Interviewer: The target is the nucleoside diphosphate kinase regulator from Bradyrhizobium.

Target sequence: MHRDRTAEKRPPIAIDANHFAKLSALSLLTRGPIMEVCEYLREELDRAHVLPAETLRPDIVSLGSQVEFREEQTGTVQEIILVYPLDADITRRRVSVLTPVGAALLGLSVNQTISFHTRTGEKRELTVLKVRRAV

Starting minibinder sequence: MTREELERILRNMSDEDQEGLMRFIESGGLAKIVPESAHRIIDFLYGDASTSQFFDFMDIIVEINEERRRQQ

This is the structural model for those sequences.
């Protein structure tokens, strides 16, 4: 999972201060197939705007958010709930932040697009369409 | 990898190996024990899979689980 070089100019993501420490700890995991996801997450967290929960705009993807997004290359629209690993349940579309999809969506706002390349160099673009916060 | 290939691989896995795969994915990659038969699926899902292919995987798992439940 490698960021597009043009993505280097996108603003830092906004992160709920209540989640920052746990996300930072998760990003330090450097084993096996999740290593690239953790490296991506660590880089985004190192430059993130950490904000109190009450100041975070409701259209920003956070832990617990229900997220509708489109993969631009396929036109496929999907909906997930972004969760910590221990809360994951694929059959209920509760997707861990420690997956490529989950990590890419974290901190994006509605209408924002994230671009990255796969290991084989294929470009992927995810556009956030809707966000609903957990109440 | 095509949906048909993915489904074939998943259905040929033993129940034990499939449970190990699911523990790995749902733990966010933190589970220590990964069945050898699951390595290709994991490398695909974390490497080159599109989001539609990731959701194909999820749909197939739901289908397999429903079939298992009906047999009980």
């Amino acid at each position: 999972m490698h960021r597009d070089r043009t993505a280097e100019k996108r603003p830092p993501i906004a992160i709920d201060a209540n989640h920052f420490a746990k996300l930072s700890a998760l990003s330090l995991l450097t084993r096996g197939p999740i290593m690239e996801v953790c490296e991506y997450l660590r880089e985004e967290l190192d430059r993130a705007h950490v904000l109190p929960a009450e100041t975070l705009r409701p259209d920003i993807v956070s832990l617990g958010s229900q997220v509708e997004f489109r993969e631009e290359q396929t036109g496929t629209v999907q909906e997930i709930i972004l969760v910590y690993p221990l809360d994951a349940d694929i059959t209920r579309r509760r997707v861990s932040v420690l997956t490529p999809v989950g990590a890419a969506l974290l901190g994006l706002s509605v209408n924002q697009t994230i671009s990255f390349h796969t290991r084989t160099g294929e470009k992927r673009e995810l556009t956030v369409l809707k966000v609903r916060r957990a109440v | 990898m095509t949906r048909e290939e993915l489904e074939r691989i998943l259905r040929n896995m033993s129940d034990e190996d499939q449970e190990g795969l699911m523990r790995f994915i749902e733990s966010g990659g933190l589970a220590k024990i990964v069945p050898e038969s699951a390595h290709r699926i994991i490398d695909f899902l974390y490497g080159d899979a599109s989001t539609s292919q990731f959701f194909d995987f999820m749909d197939i798992i739901v289908e397999i689980n429903e079939e298992r439940r009906r047999q009980q």

Designer: Every structure and binding effect here comes from a prediction model, with nothing measured in a laboratory.

Interviewer: The first round swaps in Q18I and F55L on the binder. How does that stack up against the start?

Designer: Ahead in predicted binding, so it becomes the reference, our best design so far. The start has no reliable docked position. Now binder Leu55, in helix 4, rests against target Gln78 and Ile80 on a strand, while Ile18, in helix 2, makes no lasting contact. Leu55 is the likelier contributor, but the swaps come together.

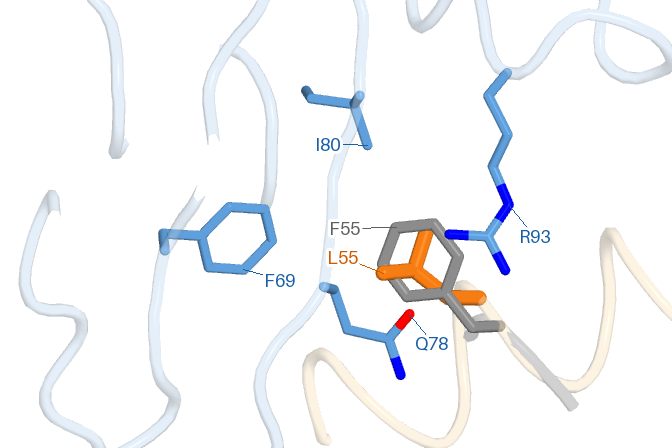
F55L beside target Phe69, Gln78, Ile80 and Arg93, with the old side chain gray, the new one orange and target residues blue. In every panel, a dashed line is a polar contact in that particular model; the text follows the consensus of the predictions, so the two can differ.

Interviewer: What do G47Q and L55P do to affinity?

Designer: Predicted affinity falls sharply, and the model can no longer place the binder reliably. Binder Gly47 had grazed target Thr118 and Arg119, where glutamine may not fit. Proline could distort helix 4 and forfeit Leu55's packing. Either might be responsible.

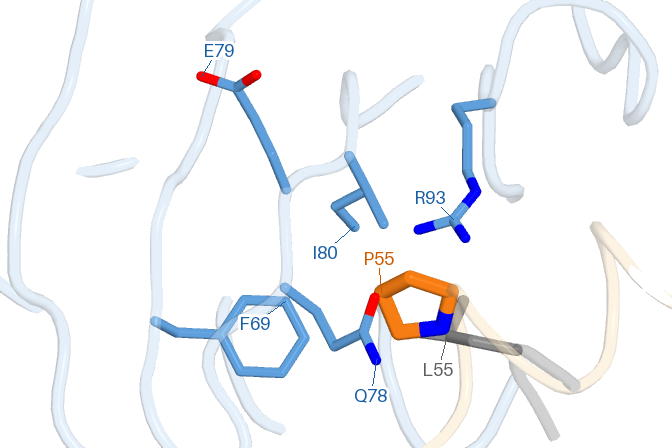
L55P near target Phe69, Gln78, Ile80 and Arg93, with the variant laid onto the earlier pose.

Interviewer: Is Q53E harmful to binding?

Designer: No, it is predicted to be neutral, and the reference stands. Neither side chain at this helix 4 position holds on to the target. Binder Leu30 picks up target Leu29 and Leu98, without evident benefit.

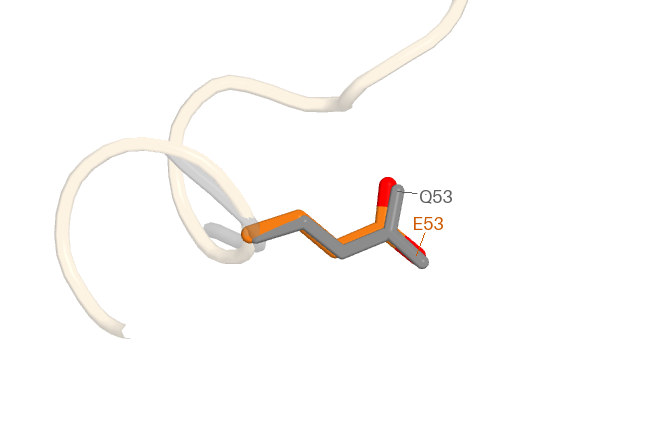
Q53E, with no target residue close enough to draw.

Interviewer: Does the binder bind better with G29A?

Designer: Yes, far better in the prediction, and the swap is kept. Binder Gly29, in a loop, skims target Ile34, whereas alanine has no persistent contact. Alanine might restrict the loop usefully, but the contacts don't explain the gain.

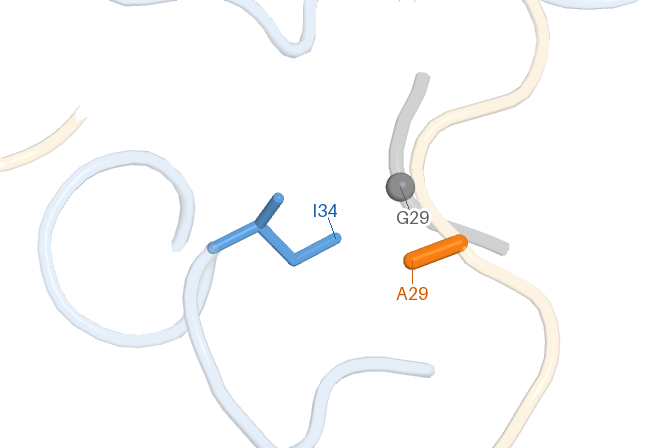
G29A near target Ile34.

Interviewer: How does S50Y compare with the new reference?

Designer: Far behind in modelled binding. Binder Ser50, in a loop, lies against target Arg124, and tyrosine reaches Glu71, Gln73 and Thr74 as well. But binder Gly47 loses its backbone hydrogen bond to target Arg119, and binder Thr51 leaves target Phe69. The ring seems to win contacts by displacing its neighbours.

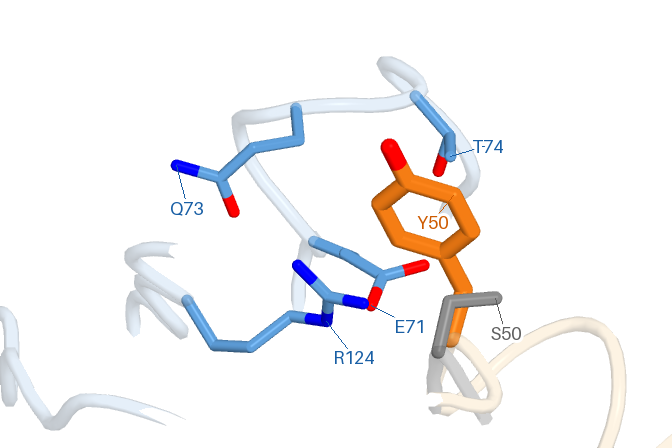
S50Y with target Glu71, Gln73, Thr74 and Arg124.

Interviewer: What is the effect of L55F, restoring the original residue?

Designer: Computed affinity drops steeply. Phenylalanine keeps target Gln78 and Ile80 and adds Phe69 and Arg93, yet binder Ser52 loses a hydrogen bond to target Glu71, and binder Phe54 and Val62 lose packing. I infer that leucine lets helix 4 sit better, which supports its role in the first round.

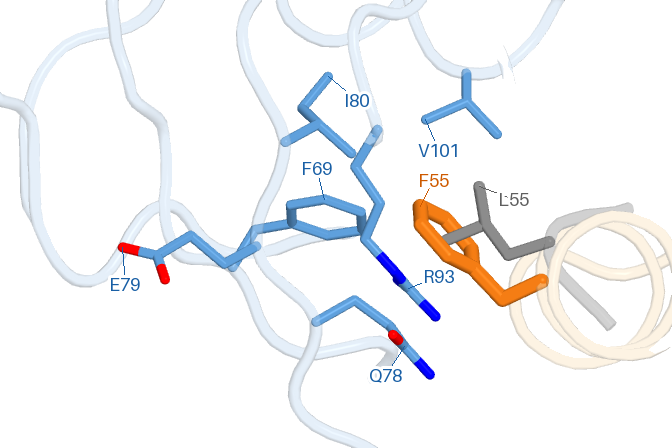
L55F among target Phe69, Gln78, Ile80, Arg93 and Val101.

Interviewer: Does F57Y hurt binding?

Designer: No, it is predicted to help, and it joins the reference. Neither ring on helix 4 steadily touches the target, so the effect looks indirect. Binder Gly28 gains backbone hydrogen bonds to target Pro85 and Ser96, and binder Leu30 gains one to target Arg31. Binder Glu26 also moves away from the like-charged target Asp89.

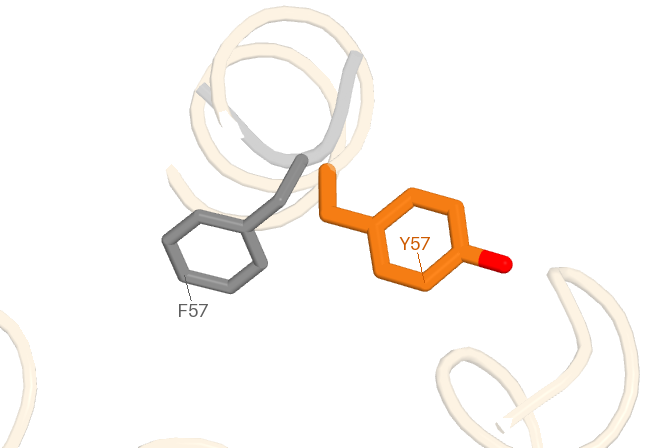
F57Y, with no target residue within drawing range.

Interviewer: Is binding better with A29V?

Designer: No, the model makes it much worse. Binder Ala29 by now brushes target Ile34 and Leu98. Valine nestles against target Leu26, Leu29, Pro85 and Leu98, but the new hydrogen bonds from binder Gly28 and Leu30 disappear. A branched side chain may be too bulky for this loop.

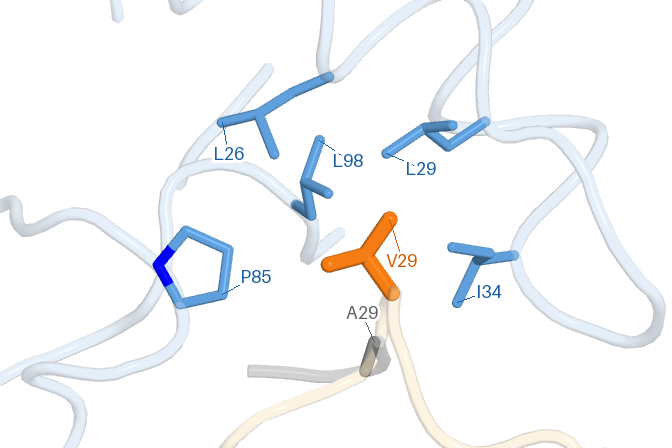
A29V near target Leu26, Leu29, Ile34, Pro85 and Leu98, with the old binder laid onto the new pose.

Interviewer: Where does the pair F54L and M58Q stand against the reference?

Designer: Well behind in predicted binding, with no dependable docking. On helix 4, binder Phe54 had covered target Thr99 and Val101, and binder Met58 had met target Ile90. Shrinking one and making the other polar plausibly weakens hydrophobic packing, though I can't apportion the loss.

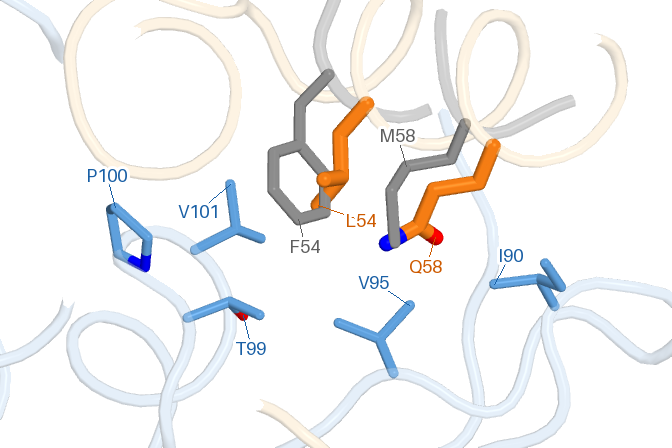
F54L and M58Q with target Ile90, Val95, Thr99, Pro100 and Val101.

Interviewer: How does L45Y affect affinity?

Designer: It brings a large predicted decrease. Both side chains on helix 3 only skim target Pro100. Farther off, binder Gly28 loses its hydrogen bonds and binder Leu30 leaves target Leu98, though binder Thr51 gains a bond to target Glu71. Tyrosine may disturb the binder's own packing; its local contact explains little.

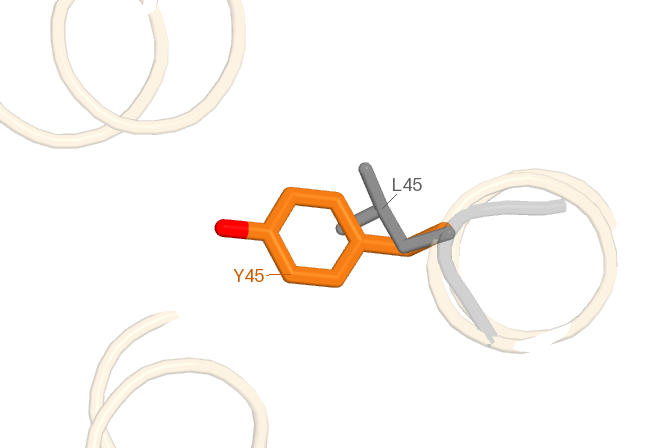
L45Y, with no target residue near enough to show.

Interviewer: Is F24D detrimental?

Designer: Yes, strongly so in the prediction. Binder Phe24, in helix 2, leans on target Pro33, a nonpolar ring suited to an aromatic partner. Aspartate gives up that contact. The Gly28 bonds go too, and binder Glu26 again approaches target Asp89.

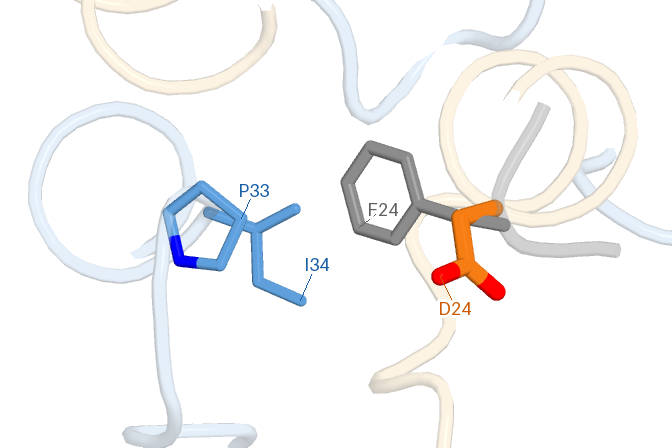
F24D beside target Pro33 and Ile34.

Interviewer: Do S27Q and Y46T improve binding?

Designer: No, modelled binding is far worse, and the placement becomes uncertain. Binder Ser27, in helix 2, had only light contact with target Pro85 and Leu86. Binder Tyr46, in helix 3, had spanned target Ile34, Val37, Thr99 and Pro100. Threonine is probably too short for that, but Gln27 could also contribute.

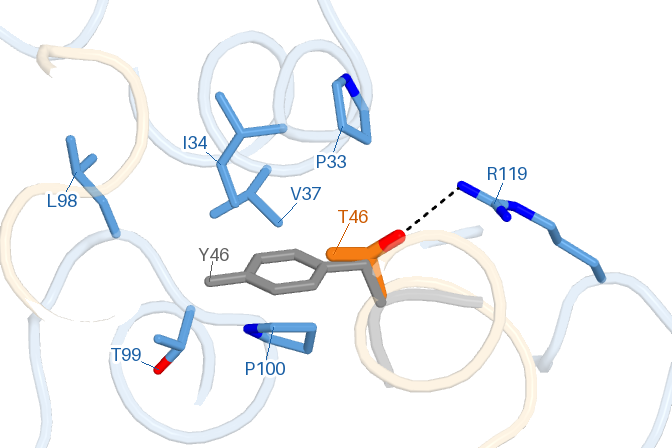
Y46T with target Pro33, Ile34, Val37, Thr99 and Pro100.

Interviewer: How does A29S measure up?

Designer: Roughly level in predicted binding, so alanine stays. Serine drops the faint contacts with target Ile34 and Leu98. The Gly28 and Leu30 hydrogen bonds vanish, while binder Met22, Phe24 and Glu26 gain packing. Losing those bonds is apparently tolerable here, so that alone can't explain valine's result.

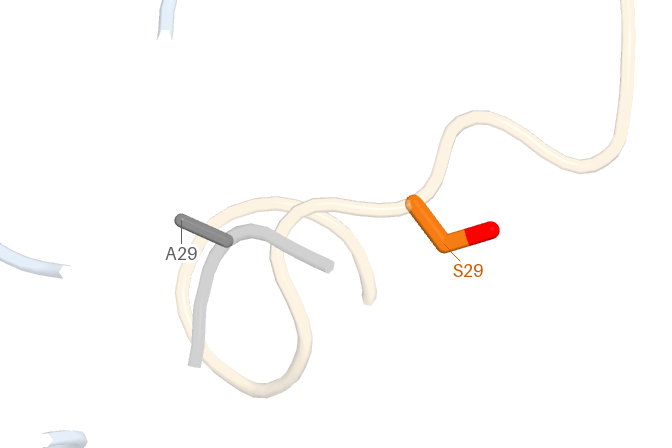
A29S, with the old binder laid onto the new pose and no target residue close enough to draw.

Interviewer: What happens to affinity with A29G and S52D together?

Designer: Predicted affinity increases, and both carry forward. Binder Gly29 just grazes target Ile34. In helix 4, binder Ser52 had only brushed target Glu71, Thr76 and Gln78; aspartate hydrogen-bonds to Thr76 and Gln78, whose polar side chains suit a carboxylate. Binder Thr51 also bonds to target Glu71. Since alanine beat glycine earlier, I suspect Asp52 drives the gain, but it is never tried alone.

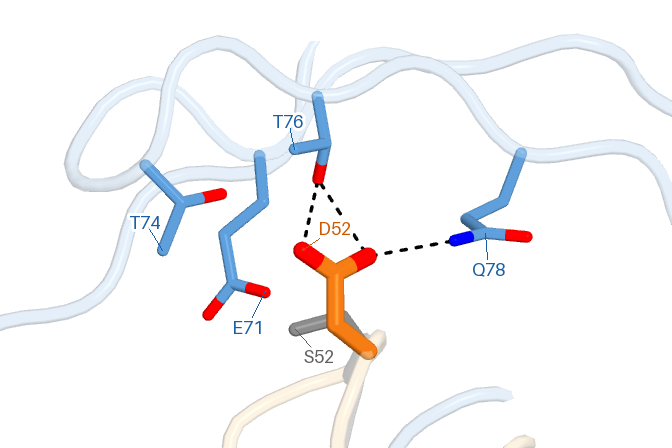
S52D with target Glu71, Thr74, Thr76 and Gln78.

Interviewer: Does Y46E damage binding?

Designer: Yes, severely by the model's estimate, and no trustworthy complex emerges. This time binder Tyr46 changes alone. Its ring had covered target Ile34, Val37, Thr99 and Pro100, and a charged glutamate presumably suits that largely hydrophobic patch poorly.

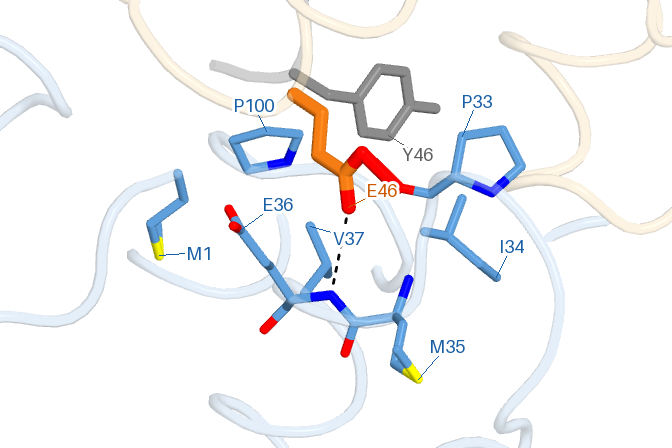
Y46E near target Pro33, Ile34, Glu36, Val37 and Pro100.

Interviewer: Does A49L make the binder bind better?

Designer: No, it is expected to bind much worse. Binder Ala49, in a loop, lightly touches target Arg124, and leucine adds only a glancing contact with Thr118. Meanwhile binder Asp48 loses hydrogen bonds to target Thr118 and Arg119, and binder Asp43 loses its bond to Arg119. The extra bulk probably shifts that polar network.

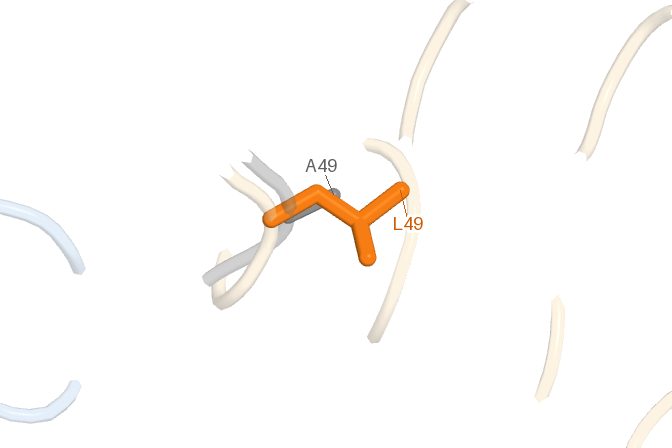
A49L, with no target residue close enough to appear.

Interviewer: How do L30D and D48Y fare against the reference?

Designer: They trail far behind in predicted binding. Binder Leu30, in a loop, packs against target Pro85 and Leu86, while aspartate only skims target Leu29 and Pro85. Binder Asp48, in helix 3, hydrogen-bonds with target Thr118, Arg119, Thr120 and Arg124; tyrosine merely rests on Arg119 and Thr120. Binder Leu55 also leaves target Arg93. Both swaps look costly, but their shares are unknown.

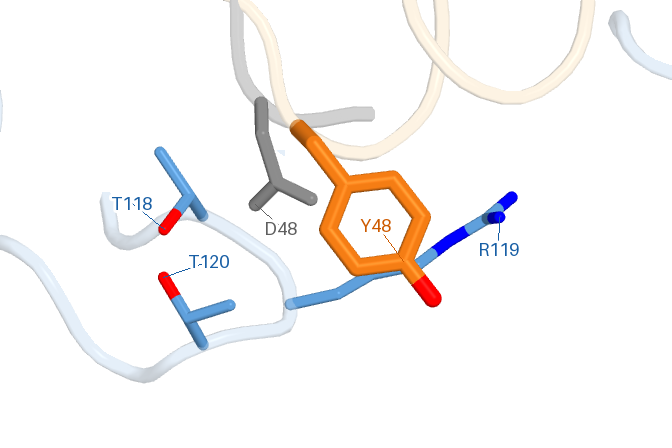
D48Y with target Thr118, Arg119 and Thr120.

Interviewer: Which design is best overall?

Designer: The one from round fourteen, carrying Q18I, S52D, F55L and F57Y, with position 29 back at glycine. Its predicted binding is far better than the start's, and its interface is confidently modelled.

Its sequence is: MTREELERILRNMSDEDIEGLMRFIESGGLAKIVPESAHRIIDFLYGDASTDQFLDYMDIIVEINEERRRQQ

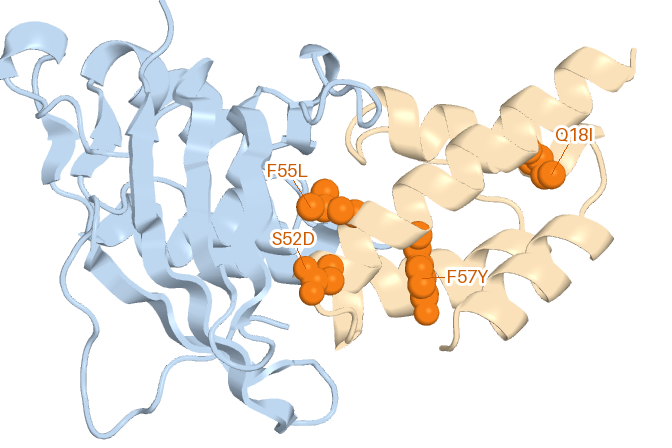
The whole final complex, with the target pale blue, the binder pale orange and side chains that differ from the start as orange spheres.

Interviewer: So what does this target want from a binder?

Designer: The predictions favor aromatic side chains at binder positions 24 and 46, covering the target surface formed by Pro33, Ile34, Val37 and Pro100. At 55 they prefer leucine to phenylalanine, against target Gln78, Ile80 and Arg93. Binder Leu30 meets target Pro85 and Leu86, Phe54 meets target Thr99, and Met58 meets target Ile90. These seem best kept hydrophobic, though they change only in paired swaps.

The modelled polar anchors are binder Asp48 at target Thr118 to Thr120, Thr51 at target Glu71, and Asp52 at target Thr76 and Gln78. Binder Asp59 forms an untested salt bridge with target Arg93, and the backbones of binder Gly28 and Gly47 bond to target Pro85 and Arg119 respectively. Tyrosine is favored at binder position 57, apparently indirectly.

The predictions argue against charge at binder positions 24 and 46, tyrosine at 45, and bulk at loop positions 29, 49 and 50. Larger side chains here often add contacts while their neighbours lose hydrogen bonds, and predicted binding suffers.